# A minibinder for the nitrate reductase delta subunit

Our target is the delta subunit of nitrate reductase 1 from Selenomonadaceae.

Target sequence: MMTETTEYQKTLSLAAYLFAYPHAEWWTKLPACRQEAASLENPQNKQIILDTLDYIEIMGHKEYEELYVRTFEFSANTNLYLTMHDRTDFGKQAREMLEFKNLFLDNGYDLNKELPDFLPALLELAAHLSAEQAGKVLSRIQPKIELLRQRFVAAKLAHTFLLDVILTETDELEGATA

Starting binder: SSLSDEDRDEVTRFVVDVLRDVIRRFGGEDEEVQAFIRRVITLAPFVLEFGEDEDDVEEFIDRVRRWKDRLIRVQ

This is the structural model for those sequences.
């Protein structure tokens, strides 16, 4: 458990939170999320995250939860389970899923019943790693994020720009470790 | 995996029962139902291979039930 957080760790944790299911407790933590977002140094990431918070709060609990379930859990095109978009055979999907599981295991994290291709879980993993290891995790999922972004644009989703925050951090972490 | 035979049987029976119930309620052709099915059949083998004890089985069942509750809310 880290005792201090860096800019990329805050950014990835916020992105993970904003992609997480909005259960009752989730809503009670939005003021803290807004405070954390306001402390970000990168002005574009800060504004995107604050705009996303505004959008969610304006929509409200019931409508946002319904949108979340339809869009991020059960839509074939926009769900957050990164291996399920290609519709490959189960053998290929199982091998890719194991590869994602190994991202957690190789860094000493237990997946603990979540599917290892779930985007919020991968973001939270990266947020707890060194810059080098976080960069490796994000680079591995980057093609999946890019595909998902195209689908978010087509569906006109507000969360589209949150994917850009993730891609910006991926580029910065790759540049820092190159 | 270190799951007992009883734990493995519990996972298998639960999966059959939950999928049958969802398909009976909503039909198997609905896109959201198909997403639920795919997620369950992907997670169950993971639990059977990497699960260690009955707590892992309980969490698997609880997660699938939460997914089912959410599916019901959008149907």
């Amino acid at each position: 458990m880290m005792t201090e957080t860096t800019e990329y760790q805050k950014t990835l944790s916020l992105a993970a939170y904003l992609f997480a299911y909005p259960h009752a407790e989730w809503w009670t933590k939005l003021p803290a999320c807004r405070q954390e977002a306001a402390s970000l140094e990168n002005p574009q990431n800060k504004q995107i995250i604050l705009d996303t918070l505004d959008y969610i709060e304006i929509m409200g609990h019931k409508e946002y939860e319904e949108l979340y379930v339809r869009t991020f859990e059960f839509s074939a095109n926009t769900n957050l389970y990164l291996t399920m978009h290609d519709r490959t055979d189960f053998g290929k999907q199982a091998r890719e899923m194991l590869e994602f599981k190994n991202l957690f295991l190789d860094n000493g994290y237990d997946l603990n019943k979540e599917l290892p291709d779930f985007l919020p879980a991968l973001l939270e993993l990266a947020a707890h790693l060194s810059a080098e290891q976080a960069g490796k995790v994000l680079s591995r999922i980057q093609p999946k994020i890019e595909l998902l972004r195209q689908r978010f644009v087509a569906a006109k989703l507000a969360h589209t720009f949150l994917l850009d925050v993730i891609l910006t951090e991926t580029d910065e972490l790759e540049g820092a470790t190159a | 995996s270190s799951l007992s035979d009883e734990d493995r049987d519990e996972v298998t029976r639960f999966v059959v029962d939950v999928l049958r119930d969802v398909i009976r309620r909503f039909g198997g052709e609905d896109e959201e139902v198909q997403a639920f099915i795919r997620r369950v059949i992907t997670l169950a083998p993971f639990v059977l291979e990497f699960g260690e004890d009955e707590d892992d089985v309980e969490e698997f069942i609880d997660r699938v039930r939460r997914w089912k509750d959410r599916l019901i809310r959008v149907q």

Every structure and binding effect we discuss is predicted by computation, not measured.

## The middle of helix 2

We begin with F46E, and this variant looks like a worse binder than the starting baseline in the prediction. The binder's Phe46, on helix 2, lies against target Met97, Lys101 and Pro116. With glutamate there, the complex cannot be placed reliably. A nearby lysine might seem to invite an acid, but this largely greasy patch probably needs the broad surface of a ring. Phe46 stays.

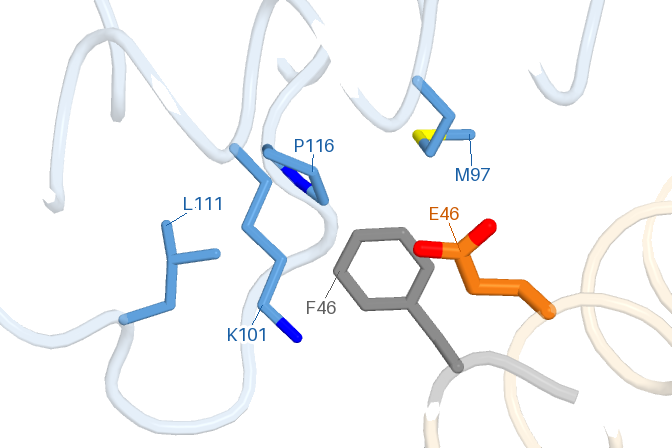
F46E beside target Met97, Lys101 and Pro116, with the old side chain gray, the new one orange and the target's residues blue. Throughout, dashed lines are the polar contacts of just the one model drawn; the discussion ignores those that don't recur across predictions.

Round two is T42L, after which the predicted affinity is much higher. The binder's Thr42 rests on target Met84, whereas leucine reaches Phe90, Gln93 and Ala94. Binder Arg38 also picks up Phe90. A longer, nonpolar side chain seems to fill space that threonine leaves open. T42L joins the baseline.

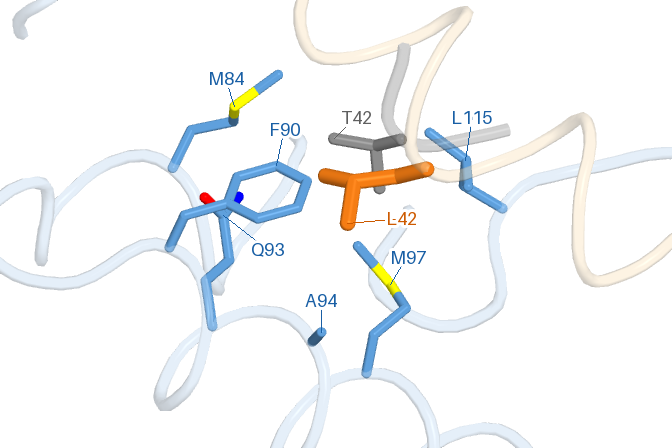
T42L among target Met84, Phe90, Gln93 and Ala94.

## Across helices 2 and 3

Round three combines E31F, F36M, F50D and W67K, and modelled engagement of the target wanes sharply. In the baseline, binder Glu31 meets target Ala76, Phe36 grazes Phe74, Phe50 leans on Lys101, and Trp67, on helix 3, covers Leu115. The variant has no dependable docked structure. Stripping away aromatic surface while adding charges could explain that, but we cannot single out one replacement. We keep none.

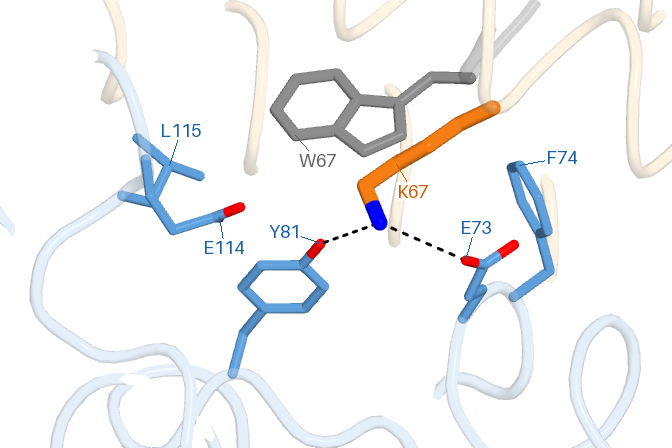
W67K near target Phe74, Tyr81 and Leu115.

If the binder takes on R38Y and R70Y in round four, its engagement is expected to be severely impaired. Binder Arg38 lies against target Met84 and Phe90 and hydrogen-bonds to Gln93. Binder Arg70 stretches across target Tyr21 and Val69 and forms a salt bridge with Glu73. With both tyrosines, no clear binding arrangement emerges. The lost salt bridge is a suspect, though this pair cannot isolate it. The baseline stands.

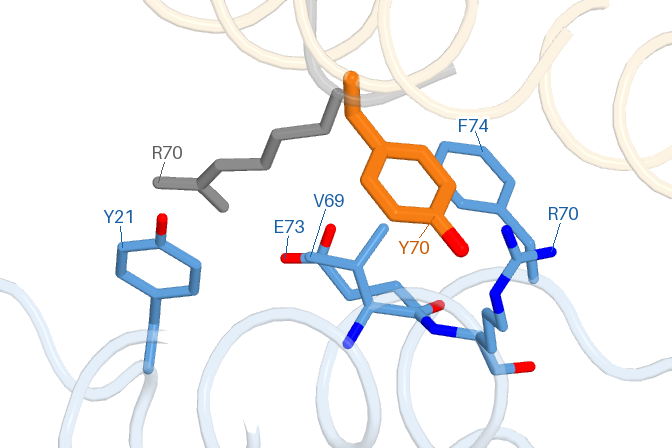
R70Y near target Tyr21, Val69 and Glu73, with the variant laid onto the earlier design's pose.

In round five, E32P with F46I makes for a worse predicted binder. Proline at binder position 32 still touches target Phe74, as glutamate does. Phe46 sits firmly against target Met97, Leu98, Lys101 and Pro116, while isoleucine only brushes that area. Being hydrophobic may not be enough without the ring's reach, although proline could also disturb the helix. Both are set aside.

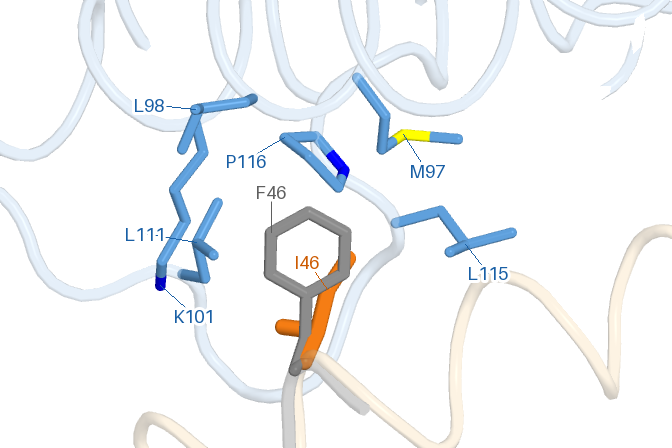
F46I facing target Met97, Leu98, Lys101 and Pro116.

Round six tries L42Y, which looks, by computation, like neither a better nor a worse binder than the baseline. Tyrosine keeps leucine's contacts with target Phe90 and Gln93, adds Met84 and Met97, and hydrogen-bonds to the Gln93 backbone. But the binder shifts, and its Arg38 loses Met84, Phe90 and Gln93. The gains and losses seem to cancel, so we stay with leucine.

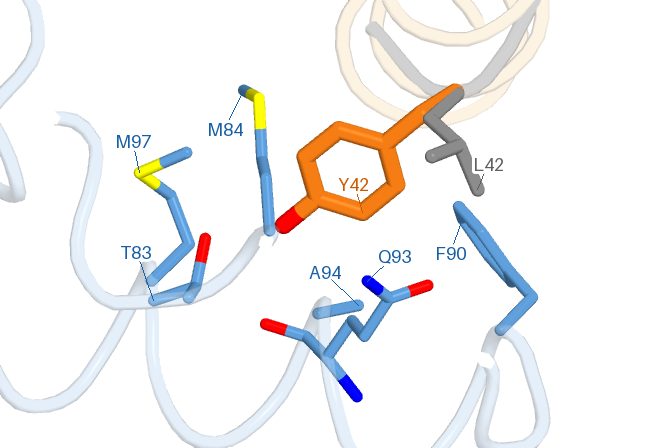
L42Y among target Met84, Phe90, Gln93 and Met97, with the old binder laid onto the new pose.

After D56N and R63N in round seven, the computed affinity is far lower. Both sit on binder helix 3, facing a target loop. Asp56 hydrogen-bonds to target Asn112, and Arg63 forms a salt bridge with Glu114. The asparagines lose these partners: Asn56 just skims target Lys101, and Asn63 bonds to the Lys113 backbone. Binder Arg38 loses its hold too. Weaker anchoring to the loop may be responsible, and we discard the pair.

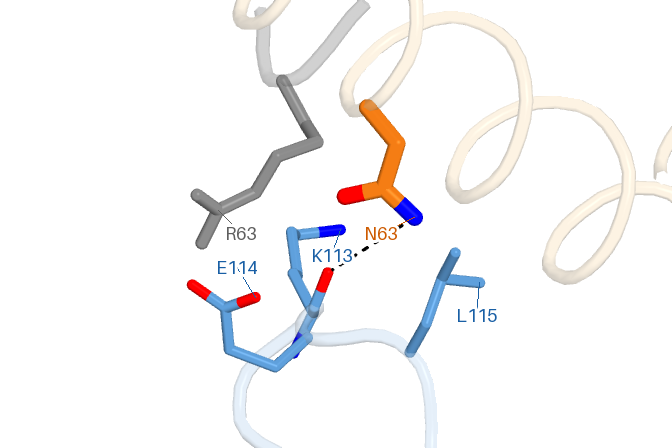
R63N beside target Lys113, Glu114 and Leu115.

Round eight takes R70F alone, and predicted engagement falls steeply. The model no longer settles on a complex. Phenylalanine could in principle cover target Tyr21 and Val69, but it has no charge to offer Glu73. The binder's arginine apparently serves both purposes, with a carbon stem and a positive tip, and it stays.

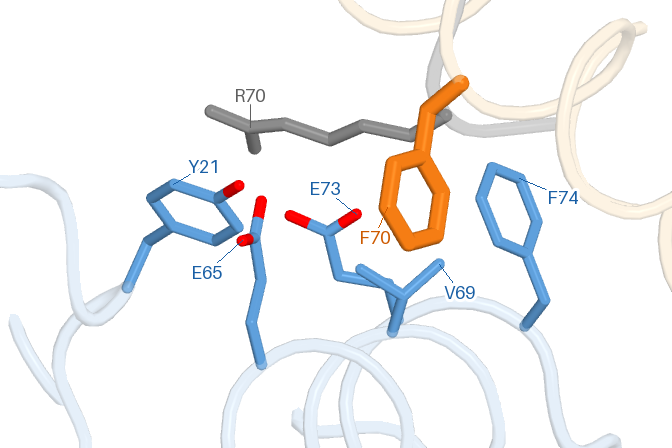
R70F near target Tyr21, Val69 and Glu73, with the variant laid onto the earlier design's pose.

## The aromatic pair and the arginines

If the binder takes on F46Y and F50Y in round nine, its engagement will likely be impaired. The binder moves in the model. Position 46 gives up target Lys101 and Pro116 and gains Ala94, while position 50 trades Lys101 for Ala94, Arg95 and Leu98. Meanwhile, binder Arg38 comes away from target Met84, Phe90 and Gln93. The rings' new footing may not repay that loss. The baseline is unchanged.

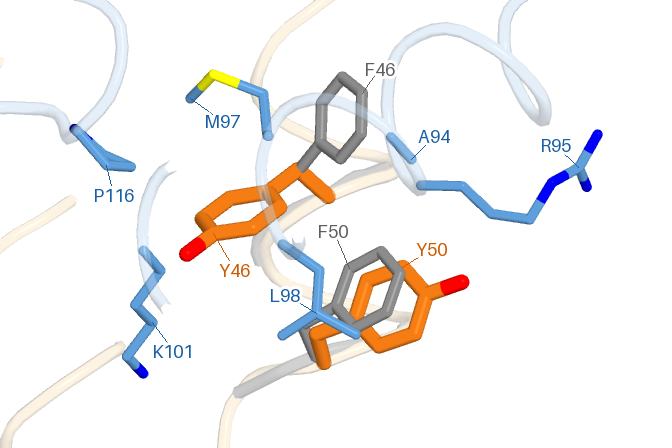
F46Y and F50Y near target Ala94, Arg95, Met97 and Leu98, with the old binder laid onto the new pose.

In round ten, R39S with E52H makes for a much worse binder in the prediction. Binder Arg39 hydrogen-bonds to the target's Glu73 backbone and lies among Phe74, Tyr81, Met84 and Leu115. Glu52, in a binder loop, sits near the like-charged target Asp110. The variant yields no trustworthy complex. Serine is too short to span arginine's site, which plausibly outweighs any relief of repulsion, though the two effects are not separated. Neither is kept.

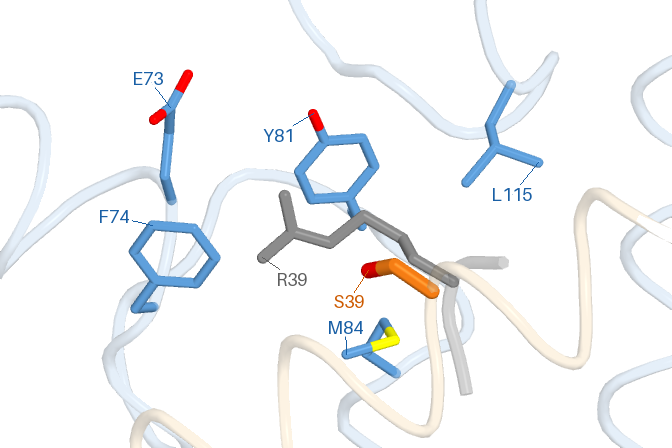
R39S among target Glu73, Phe74, Tyr81, Met84 and Leu115.

Round eleven brings R70W, which is predicted to bind far worse than the baseline. Again the docking is unresolved. Tryptophan offers a large surface for target Tyr21 and Val69, yet cannot reproduce the salt bridge to Glu73. Together with the phenylalanine and tyrosine variants, this suggests that binder position 70 needs arginine's charge, its slender shape, or both. We retain it.

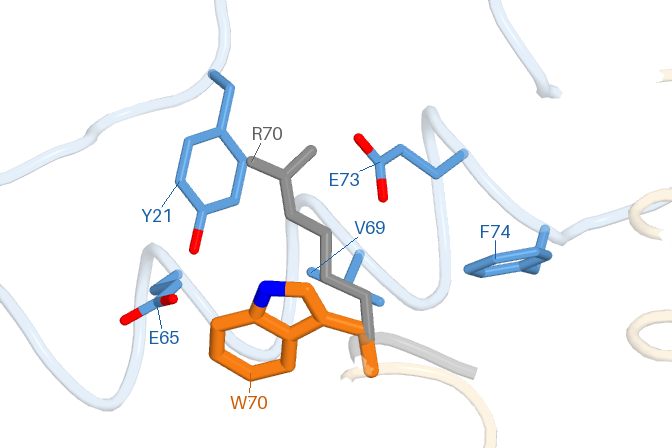
R70W near target Tyr21, Val69 and Glu73, with the variant laid onto the earlier design's pose.

## Along helix 2

After A35V and F50Y in round twelve, the expected affinity is much higher. Binder Ala35 hardly reaches target Phe74 and Met84, whereas valine sits properly against Phe74. Tyr50 keeps phenylalanine's contact with target Lys101 and adds Leu105. Between them, binder Arg39 gains a salt bridge to target Glu73 and a hydrogen bond to Tyr81. A snugger fit at both ends may seat the whole helix better, though we cannot divide the credit. Both replacements enter the baseline.

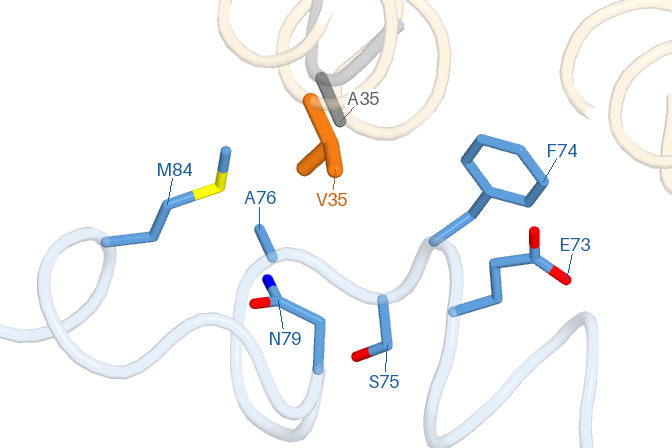
A35V near target Phe74, Ala76 and Met84.

Round thirteen tests F46Y by itself, and modelled engagement drops markedly. Tyrosine hydrogen-bonds to target Lys101, but surrenders phenylalanine's contacts with Met97, Leu98 and Pro116. Binder Arg39 also loses its salt bridge to target Glu73 and its bond to Tyr81. In this setting, accommodating the hydroxyl seems to cost more packing than the hydrogen bond is worth. We keep Phe46.

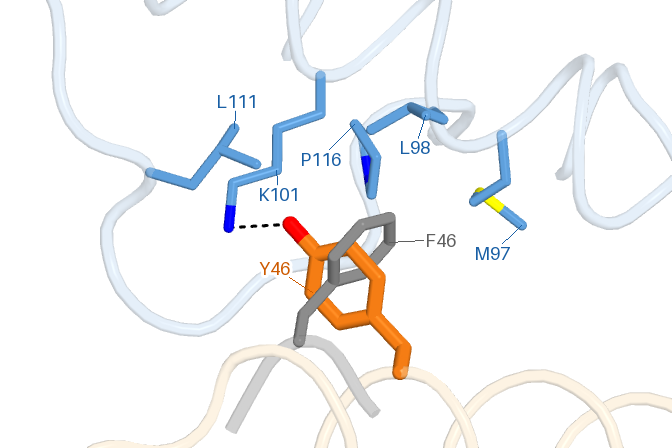
F46Y beside target Met97, Leu98, Lys101 and Pro116.

## The charged rim and the hydrophobic center

If the binder takes on E29L and E59L in round fourteen, its engagement is predicted to suffer greatly. Position 29, in a binder loop, makes no consistent contact with either side chain. On helix 3, Glu59 forms a salt bridge with target Lys113, and leucine keeps only the packing. Binder Phe46 also loses target Pro116, and Tyr50 exchanges Lys101 for Leu98. The missing charge pair may matter in this arrangement, although E29L could contribute indirectly. Both are dropped.

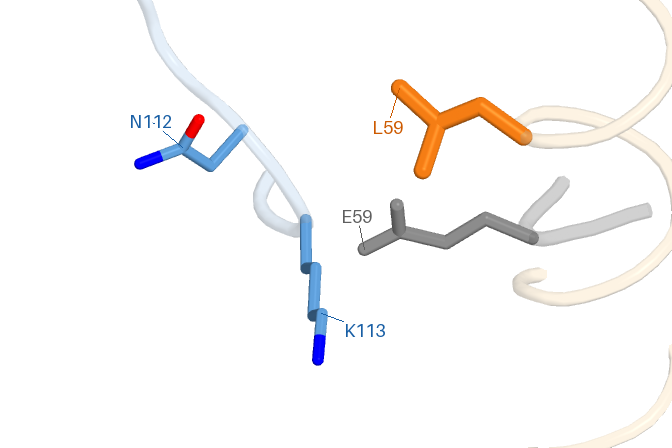
E59L beside target Asn112 and Lys113.

In round fifteen, R38D, P45V, F46Y and R63H together make for a better predicted binder. Asp38 keeps only target Phe90 from arginine's wider network. Val45 meets target Phe90 and Ala94, where proline has no lasting contact. Tyr46 lies on target Ala94, Met97 and Leu98, away from Lys101 and Pro116. His63 trades arginine's bonds to target Lys113 and Glu114 for contact with Leu115. The salt bridges reorganize too: binder Arg39 switches from target Glu73 to Asp117, and binder Glu32 pairs with the target's Arg70.

Notice that F46Y, costly alone, now belongs to a favorable combination. Perhaps Val45 supports the ring's new position, but no variant isolates that. All four are carried forward.

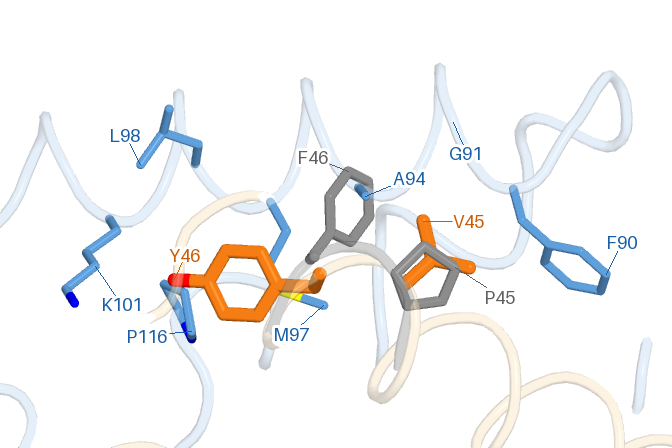
F46Y and P45V near target Phe90, Ala94, Met97 and Leu98, with the old binder laid onto the new pose.

Round sixteen pairs E49D with E59L, and the variant looks about level with the baseline in the prediction. Binder position 49 stays clear of the target either way. Glu59 has no regular partner in this baseline, so leucine breaks no salt bridge, which may explain the contrast with round fourteen. Its new contacts with target Lys113 and Leu115 bring no evident benefit, and the baseline holds.

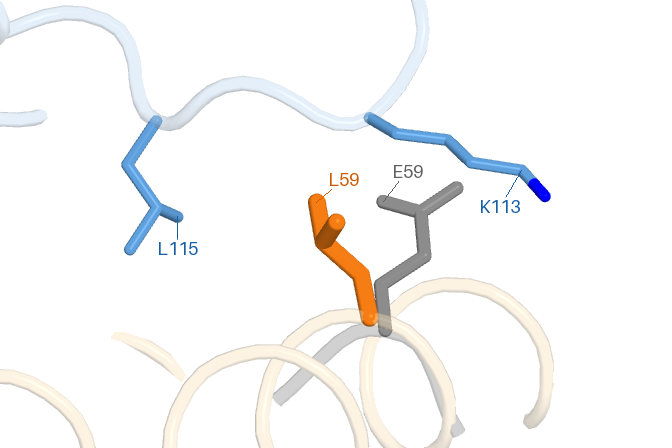
E59L beside target Lys113 and Leu115.

After L42M, L43F, Y46F and Y50E in round seventeen, the predicted affinity is lower. Met42 keeps leucine's target Phe90 and Gln93 and spreads to Met84, Ala94 and Met97. Phe43 touches target Leu115, as leucine does. Phe46 returns to target Lys101 and Pro116, and Glu50 pairs with Lys101 while giving up Ala94 and Arg95. Binder Val45 loses target Phe90 and Ala94. The new contacts apparently fail to replace the packing of Val45 and the tyrosines, so we keep none of these replacements.

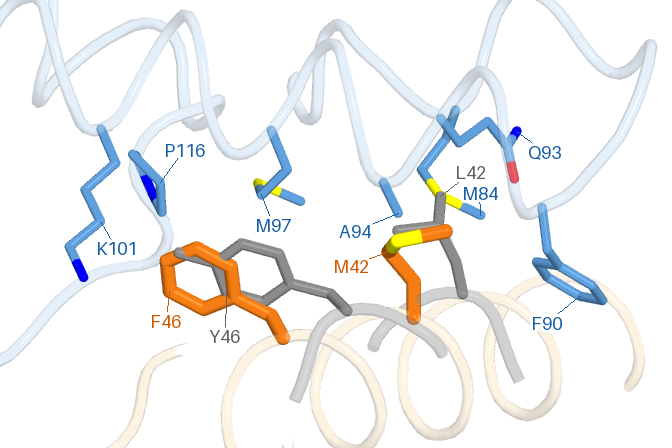
L42M and Y46F near target Met84, Phe90, Met97 and Pro116.

## The whole interface

The best design is the one from round fifteen, carrying A35V, R38D, T42L, P45V, F46Y, F50Y and R63H. It is predicted to bind far better than the start, with a confidently modelled interface.

Final binder: SSLSDEDRDEVTRFVVDVLRDVIRRFGGEDEEVQVFIDRVILLAVYVLEYGEDEDDVEEFIDHVRRWKDRLIRVQ

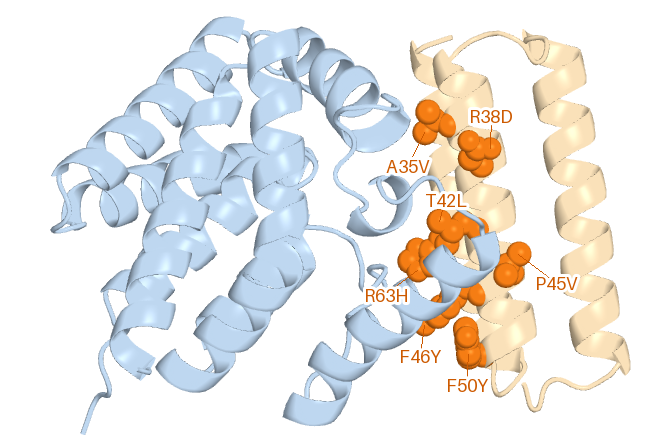
The whole final complex, with the target pale blue, the binder pale orange and side chains that differ from the start as orange spheres.

So what does this target want? The predictions favor a continuous nonpolar stripe along binder helix 2. Valine at 35 meets target Phe74, and leucine or tyrosine at 42 covers Phe90 and Gln93, with Val45 alongside. Aromatic rings at 46 and 50 lie against the target's helix around Ala94 to Leu98. Of these choices, only position 42 shows a predicted gain from a single replacement.

The predictions also favor long, positive side chains where greasy surface borders an acid: binder Arg70 over target Tyr21, Val69 and Glu73, and probably Arg39 between Tyr81, Met84 and Asp117. They argue against rings at binder position 70, against acids or smaller side chains in place of the aromatic pair, and against removing a working salt bridge with nothing to compensate. And they favor judging each replacement among its neighbors, since tyrosine at 46 and leucine at 59 fare differently as the surrounding design changes.